Biochemist: A phenylalanine, with a glutamate nearby, anchors this site on a lipoprotein SmpA/OmlA domain-containing protein from Nitrospiraceae.

The target sequence is MDEFEAGIGQLTQDDLIRQFGYPQRLKKLPTGSEVWDYEFLAGNSRCVGYRVYFDENRRSQRWEPQGCRSDR

The starting nanobody, numbered sequentially rather than by an antibody scheme, is QVQLQESGGGLVQAGGSLRLSCAASGSSISDLGVGWYRQAPGKQREFVAISLIRGTNVAGSVKGRFTISRDNAKNTVYLQMNSLEPEDTAVYYCNVYPSSGDYWGQGTQVTVSA

Predicted starting complex, target first:
Amino acid sequence: MDEFEAGIGQLTQDDLIRQFGYPQRLKKLPTGSEVWDYEFLAGNSRCVGYRVYFDENRRSQRWEPQGCRSDR
Amino acid sequence: QVQLQESGGGLVQAGGSLRLSCAASGSSISDLGVGWYRQAPGKQREFVAISLIRGTNVAGSVKGRFTISRDNAKNTVYLQMNSLEPEDTAVYYCNVYPSSGDYWGQGTQVTVSA
């Protein structure tokens, strides 16, 4: 089981920062909600990216795949 | 019950390198995330790097200088620290994720002199 995926639905924003550090990117949607982009580097320069969405209580709600930004 | 032991700290001059080890016993870490965290005097413990099954992440302040790796056969995770700066001075801890409890050990002291 992927450890990061398993935490989504339970971990809050503060929990994510403590466990995994700050996201590589964050932004506000037009609705006022936040989305956080996490990137994890695999061997041989492969990258696994997650876009994480939150509810009103700043708890992670769901994730979707997100392409990593190679120019960072 | 996994038990973790940090080692490899010491005194080093700025620009130098150290490799920290997080040796696990009692259970395999092959299905667990293992992270490194550090605490300088008077500061809160902060994230440094984490090794997950699918990949790794490092804090922005150490990106390009620190590399995390794991050797599942030795049940050990390493933190290679290059280009060390005085600001990296801290006690370094490892911990597992997900955790069934608080497994913070004594840590290993890293001191970087100017």

How do they meet?

Structural biologist: Every structure here, like every gain, loss or tie, is computed rather than measured. The binder's Phe47, Ile50, Leu52 and Tyr97 surround target Phe20. Its CDR2 also reaches target Asp2, Glu3, Phe40 and Leu41, while framework Tyr37 hydrogen-bonds to the backbone of target Gln19.

Biochemist: What do the binder mutations p.Arg54Ile in CDR2 and p.Tyr97Lys in CDR3 do?

Structural biologist: They are predicted to impair binding severely. Arg54's salt bridge to target Asp2 goes, as does the ring lying against target Glu3, Leu11, Gln19 and Phe20. No reliable pose emerges, so neither mutation can be singled out.

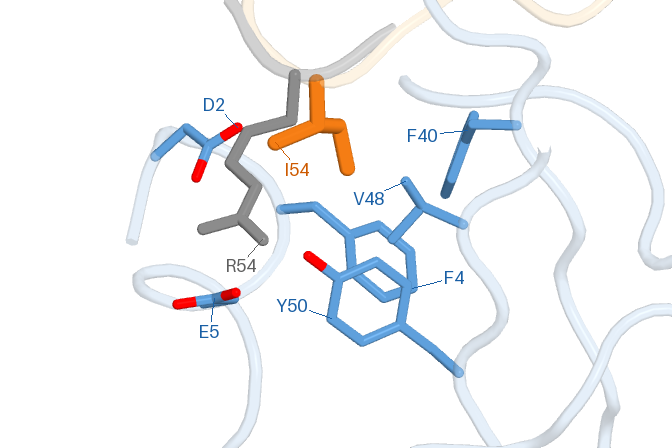
Close-up of p.Arg54Ile, with the old side chain gray, the new one orange, and target residues including Asp2 and Phe40 blue. Each close-up shows one of several predicted models, with close polar atoms joined by dashes; the text goes by what most predictions agree on, which may be fewer bonds.

Biochemist: And p.Leu32Tyr in CDR1 with p.Arg54Pro?

Structural biologist: This variant greatly underperforms in silico, and its placement is uncertain. Leu32 only grazes target Glu3. Proline removes the salt bridge and may also constrain CDR2.

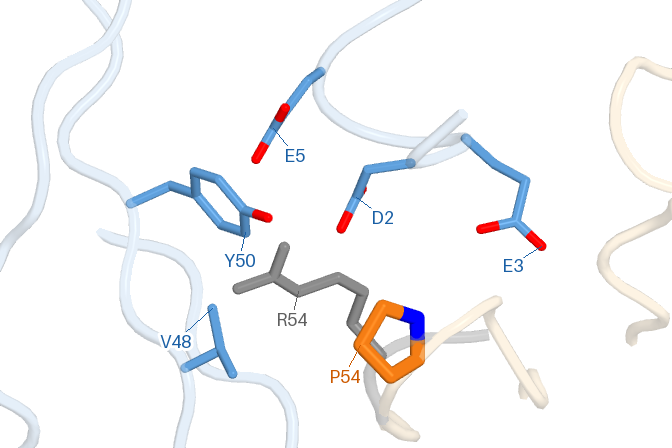
p.Arg54Pro, overlaid on the earlier pose, near target Asp2 and Glu5.

Biochemist: What about p.Ile53Asn and p.Thr56Met in CDR2?

Structural biologist: They are predicted to improve binding, making this the incumbent, the best design so far and the basis for further mutations. Asn53 adds a side-chain hydrogen bond to target Glu3, and Met56 trades threonine's side-chain bond to target Leu41 for hydrophobic contact. Both keep their backbone bonds, and either could help.

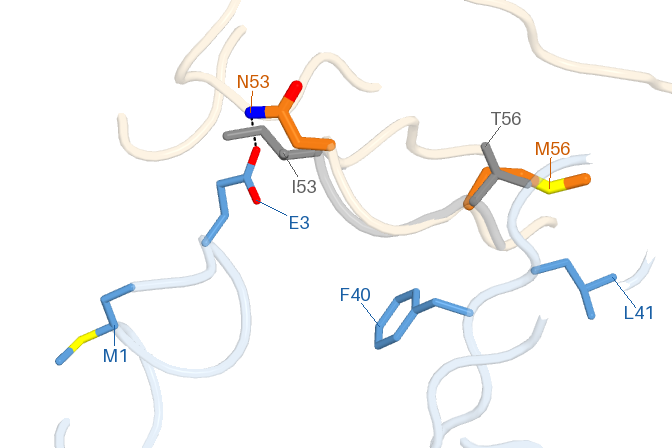
p.Thr56Met and p.Ile53Asn beside target Glu3, Phe40 and Leu41.

Biochemist: How do p.Ile50Val and p.Leu52Thr fare in that loop?

Structural biologist: They underperform badly in silico, with no dependable pose. Both original side chains rest on target Phe20, and Leu52 also meets target Glu3 and Phe40. Shorter ones probably cover those rings poorly.

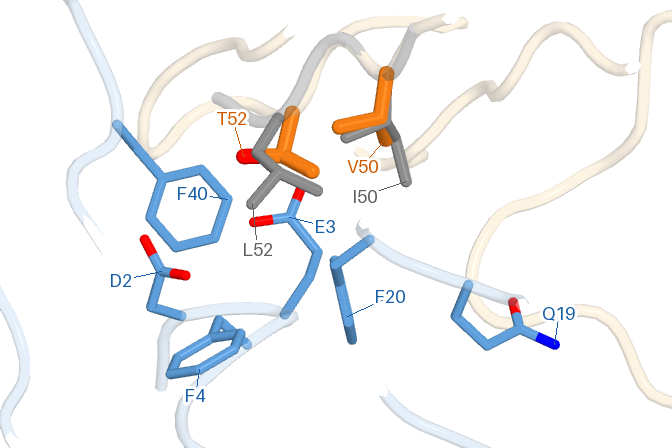
p.Leu52Thr and p.Ile50Val, overlaid on the earlier pose, near target Phe20 and Phe40.

Biochemist: And p.Gly33Pro in CDR1 with p.Met56Ser?

Structural biologist: The pair is predicted to impair binding sharply, leaving the complex unresolved. Gly33's backbone hydrogen-bonds to target Glu3, which proline might disrupt, while serine lacks methionine's hydrophobic reach toward target Leu41.

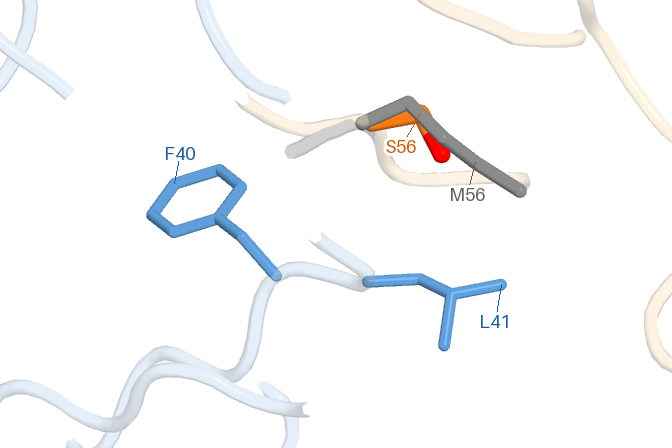
p.Met56Ser beside target Phe40 and Leu41.

Biochemist: Suppose p.Ile50Val comes with p.Leu52Met?

Structural biologist: That heavily underperforms in silico and cannot be placed confidently. Both residues remain hydrophobic, so I infer that shape matters around target Phe20 too.

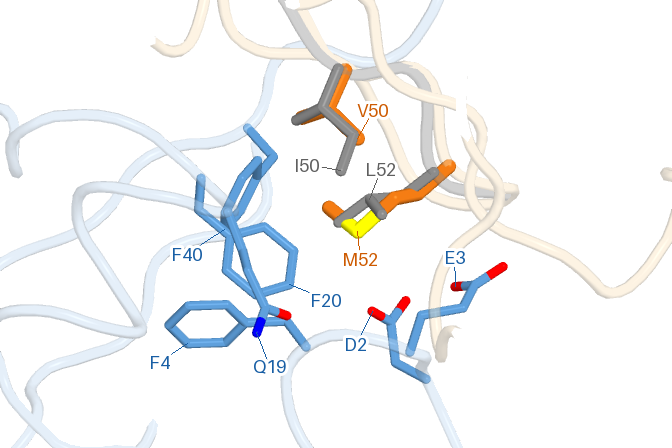
p.Leu52Met and p.Ile50Val near target Phe20 and Phe40.

Biochemist: What happens with p.Arg54Gly and p.Met56Thr?

Structural biologist: Predicted binding is about unchanged, and the incumbent stays. Gly54 gives up the salt bridge to target Asp2 and merely brushes target Met1 and Ala42, while Thr56 keeps the backbone bond to target Leu41. The salt bridge looks dispensable.

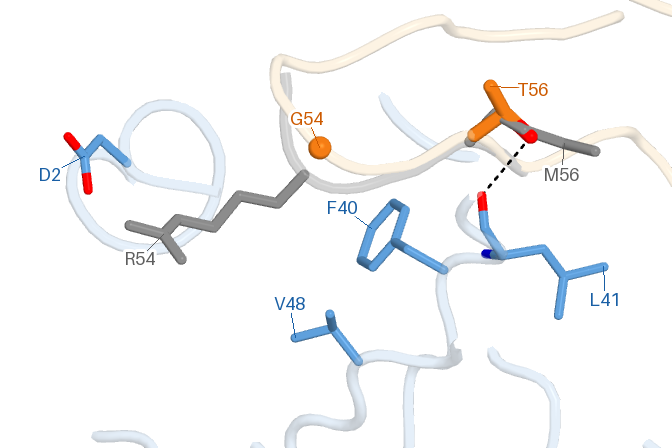
p.Arg54Gly and p.Met56Thr near target Asp2 and Leu41.

Biochemist: And p.Ile50Asn with p.Leu52Arg?

Structural biologist: They are predicted to impair binding greatly, and no convincing arrangement appears. An amide and a charge are probably poor substitutes for hydrocarbon against target Phe20 and Phe40.

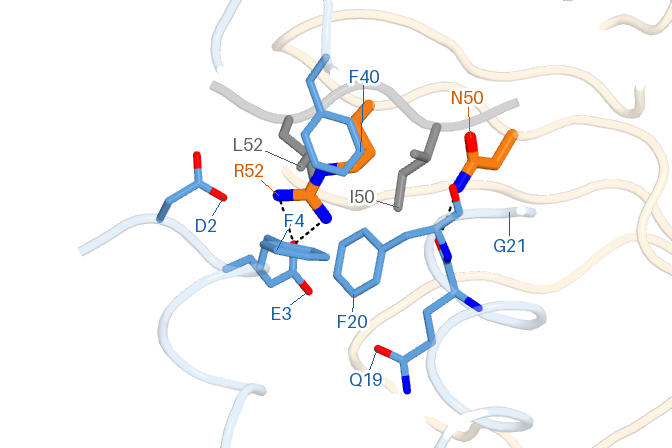
p.Leu52Arg and p.Ile50Asn near target Glu3, Phe20 and Phe40.

Biochemist: How about p.Leu32Lys and p.Met56Val?

Structural biologist: This variant outperforms the incumbent in silico and replaces it. Lys32, like leucine, only skims target Glu3. Val56 keeps the backbone bond to target Leu41 without methionine's packing. These contacts do not explain the gain.

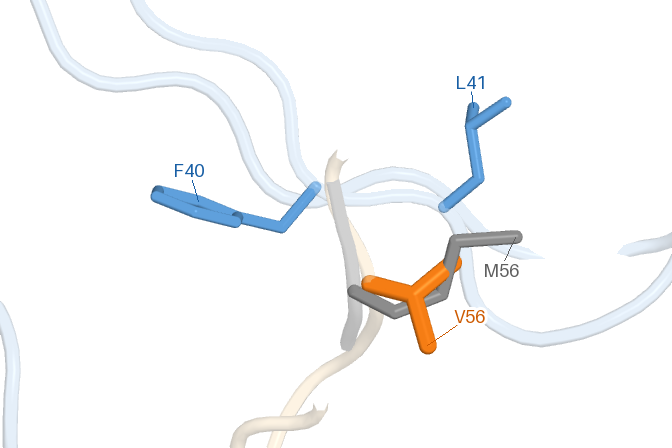
p.Met56Val beside target Phe40 and Leu41.

Biochemist: What of p.Gly33Leu with p.Asn57Tyr in CDR2?

Structural biologist: It underperforms by a wide margin in silico, without a trustworthy pose. Asn57 hydrogen-bonds to target Gln24 and the backbone of target Phe20, which a bulky tyrosine may not manage. Leucine could also crowd target Glu3.

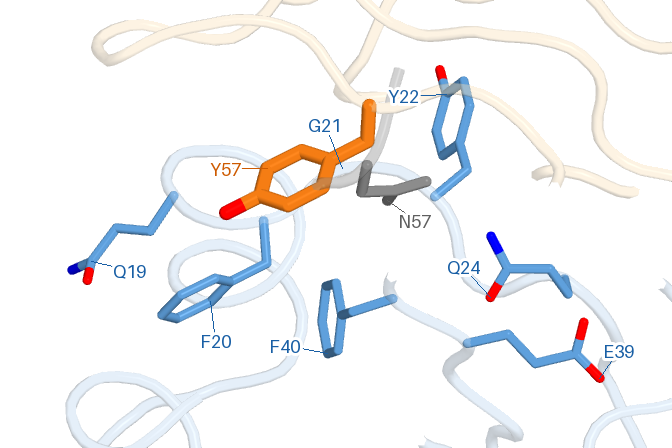
p.Asn57Tyr near target Phe20, Gln24 and Phe40.

Biochemist: And p.Gly33Asn with p.Leu52Met?

Structural biologist: These are predicted to impair binding severely. Asn33 gains hydrogen bonds to target Glu3 and Gln19, and Met52 still meets target Phe20 and Phe40, but the pose shifts. Despite new contacts with target Tyr22 and Glu39, binder Tyr37 loses its bond and binder Phe47 leaves target Gln19 and Phe20. Those framework losses may outweigh the additions.

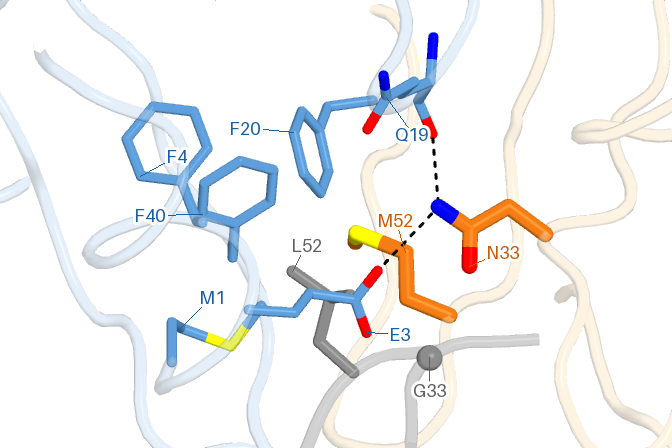
p.Leu52Met and p.Gly33Asn near target Glu3, Gln19 and Phe20.

Biochemist: What do p.Asn53Ser and p.Arg54Ile give?

Structural biologist: They are predicted to improve binding, and both carry forward. Ser53 restores a side-chain hydrogen bond to target Glu3 that Asn53 no longer makes. Ile54 gives up arginine's salt bridges to target Asp2 and Glu5 but nestles against target Asp2, Phe40, Val48 and Tyr50. That largely hydrophobic patch plausibly suits it, though the credit cannot be divided.

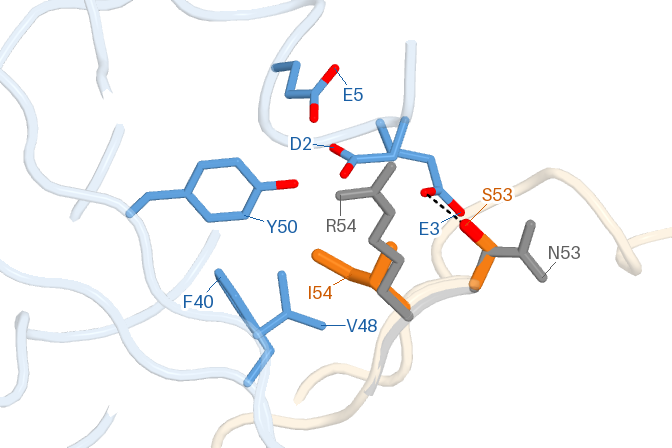
p.Arg54Ile and p.Asn53Ser among target Glu3, Phe40, Val48 and Tyr50.

Biochemist: And p.Ser53Ala with p.Tyr97Phe?

Structural biologist: The variant underperforms in silico. Each mutation removes a hydroxyl: Ala53 loses its hydrogen bonds to target Glu3, and Phe97 loses contact with target Phe20. A new backbone bond from binder Lys32 to target Glu3 apparently fails to compensate.

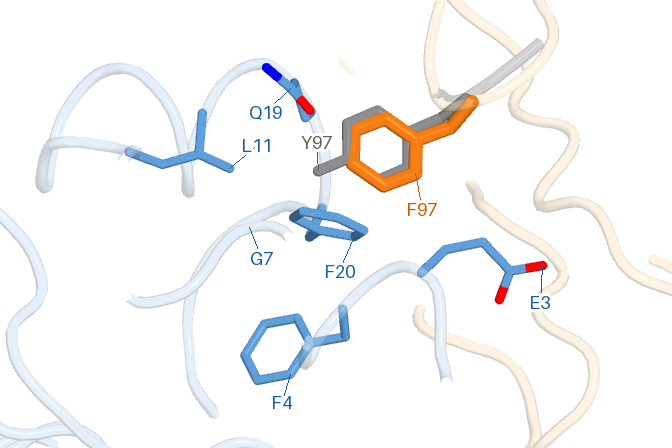
p.Tyr97Phe near target Glu3, Gln19 and Phe20.

Biochemist: What if p.Tyr97Phe accompanies p.Gly55Ser in CDR2?

Structural biologist: That is predicted to impair binding greatly. Ser55 presses on target Phe40 and Ala42, which glycine hardly reaches, but Phe97 retains only target Gln19. Binder Ile54 also leaves target Asp2 and Phe40, and binder Gly33 loses its bond to target Glu3. Perhaps serine displaces its neighbor.

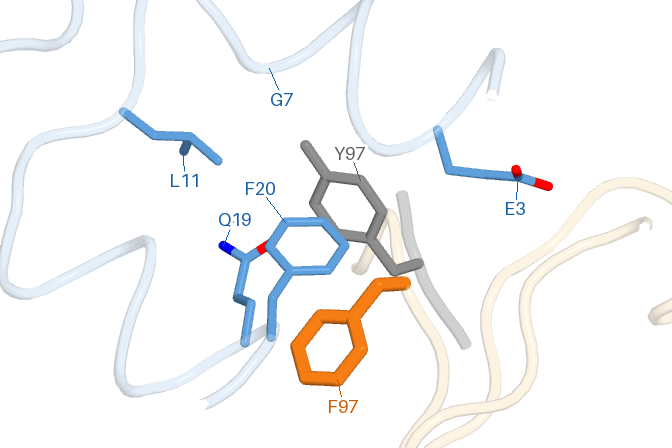
p.Tyr97Phe near target Leu11, Gln19 and Phe20.

Biochemist: And p.Ser53Tyr with p.Gly55Glu?

Structural biologist: In silico they underperform drastically, with no settled pose. Both put large side chains where small ones approach the target, so crowding near its Glu3 and Phe40 is plausible.

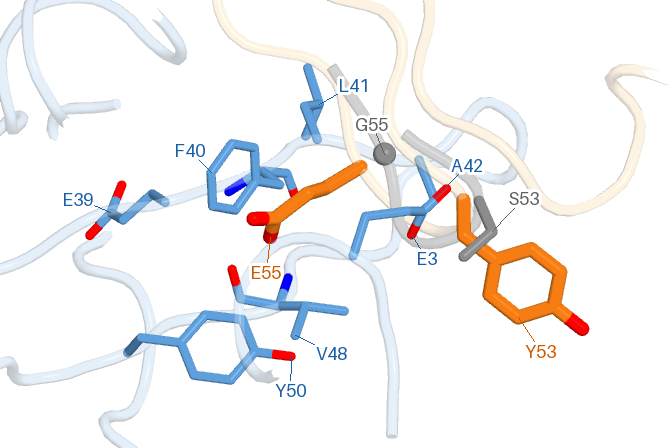
p.Ser53Tyr and p.Gly55Glu, overlaid on the earlier pose, near target Glu3, Phe40 and Ala42.

Biochemist: How do p.Tyr97Lys and p.Gly101Ser fare in CDR3?

Structural biologist: The variant outperforms in silico and becomes the incumbent. Of tyrosine's partners, Lys97 keeps only target Gln19, and position 101 makes no lasting contact before or after. Binder Gly33 loses its bond to target Glu3, but binder Pro98 now lies against target Glu3 and Ala6, and binder Tyr37 against target Gln19. The benefit may therefore come indirectly, from CDR3 resettling.

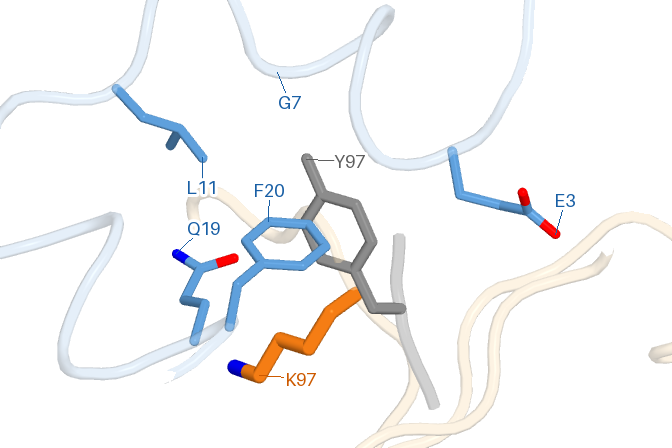
p.Tyr97Lys near target Glu3, Gln19 and Phe20.

Biochemist: What about p.Gly33Glu and p.Leu52Gln?

Structural biologist: They are predicted to impair binding sharply, and the pose is uncertain. Glu33 might repel target Glu3, while glutamine brings polarity to the target's Phe20 and Phe40 rings.

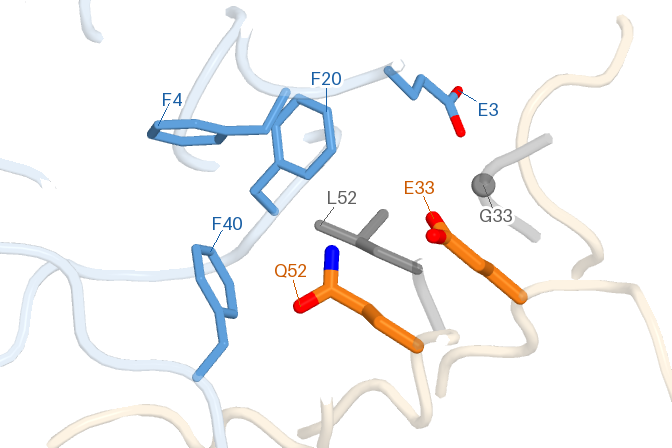
p.Leu52Gln and p.Gly33Glu near target Glu3, Phe20 and Phe40.

Biochemist: And p.Gly33Arg with p.Leu52Met?

Structural biologist: This underperforms heavily in silico. Arg33 forms a salt bridge with target Glu3 and hydrogen-bonds to target Gln19, while Met52 keeps target Phe20 and Phe40. Yet binder Tyr37 and Phe47 both lose target Gln19, again suggesting that new bonds cannot replace the framework's hold.

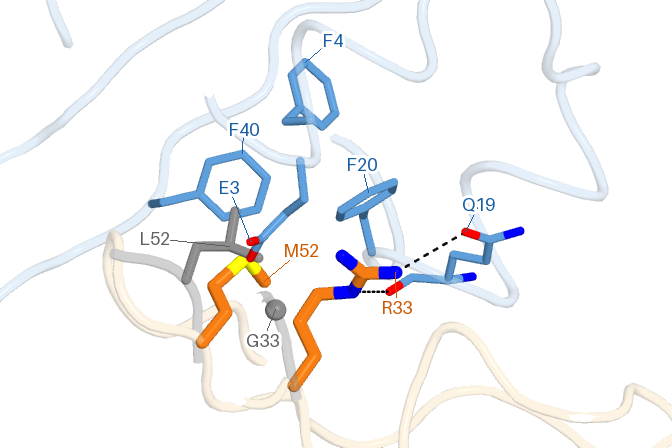
p.Leu52Met and p.Gly33Arg near target Glu3, Gln19 and Phe20.

Biochemist: Which design is best overall?

Structural biologist: The incumbent, which differs from the start by p.Leu32Lys, p.Ile53Ser, p.Arg54Ile, p.Thr56Val, p.Tyr97Lys and p.Gly101Ser. It far outperforms the start in silico, with a confidently modelled interface. It includes both mutations of the unsuccessful first variant, so their effect appears to depend on the surrounding sequence.

Its sequence is QVQLQESGGGLVQAGGSLRLSCAASGSSISDKGVGWYRQAPGKQREFVAISLSIGVNVAGSVKGRFTISRDNAKNTVYLQMNSLEPEDTAVYYCNVKPSSSDYWGQGTQVTVSA

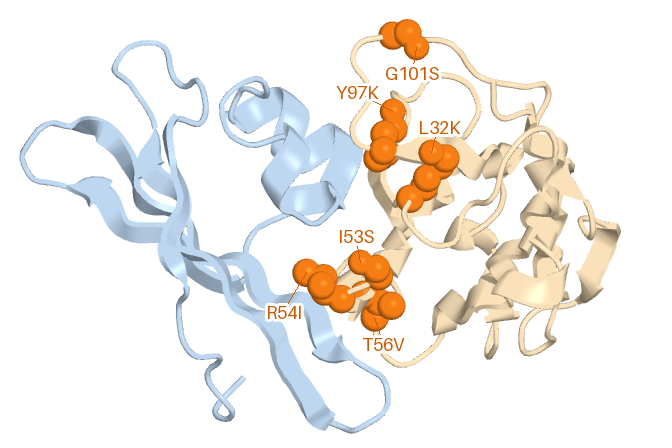
The final complex, with the target pale blue, the binder pale orange and side chains differing from the start as orange spheres.

Biochemist: So what does this target want from a binder?

Structural biologist: The predictions favor hydrophobic cover for target Phe20 from binder Phe47, Ile50, Leu52 and Pro98, with binder Tyr37 holding target Gln19. In CDR2, they favor a small hydrogen-bond donor at 53 for target Glu3, isoleucine at 54 against target Phe40, Val48 and Tyr50, a backbone bond from 56 to target Leu41, and asparagine at 57 for target Gln24 and nearby backbone.

They argue against replacing binder glycines 33 and 55, reshaping or adding polarity at 50 and 52, and gaining bonds at the expense of framework contacts. Because the mutations come in pairs, each preference at a single position remains an inference.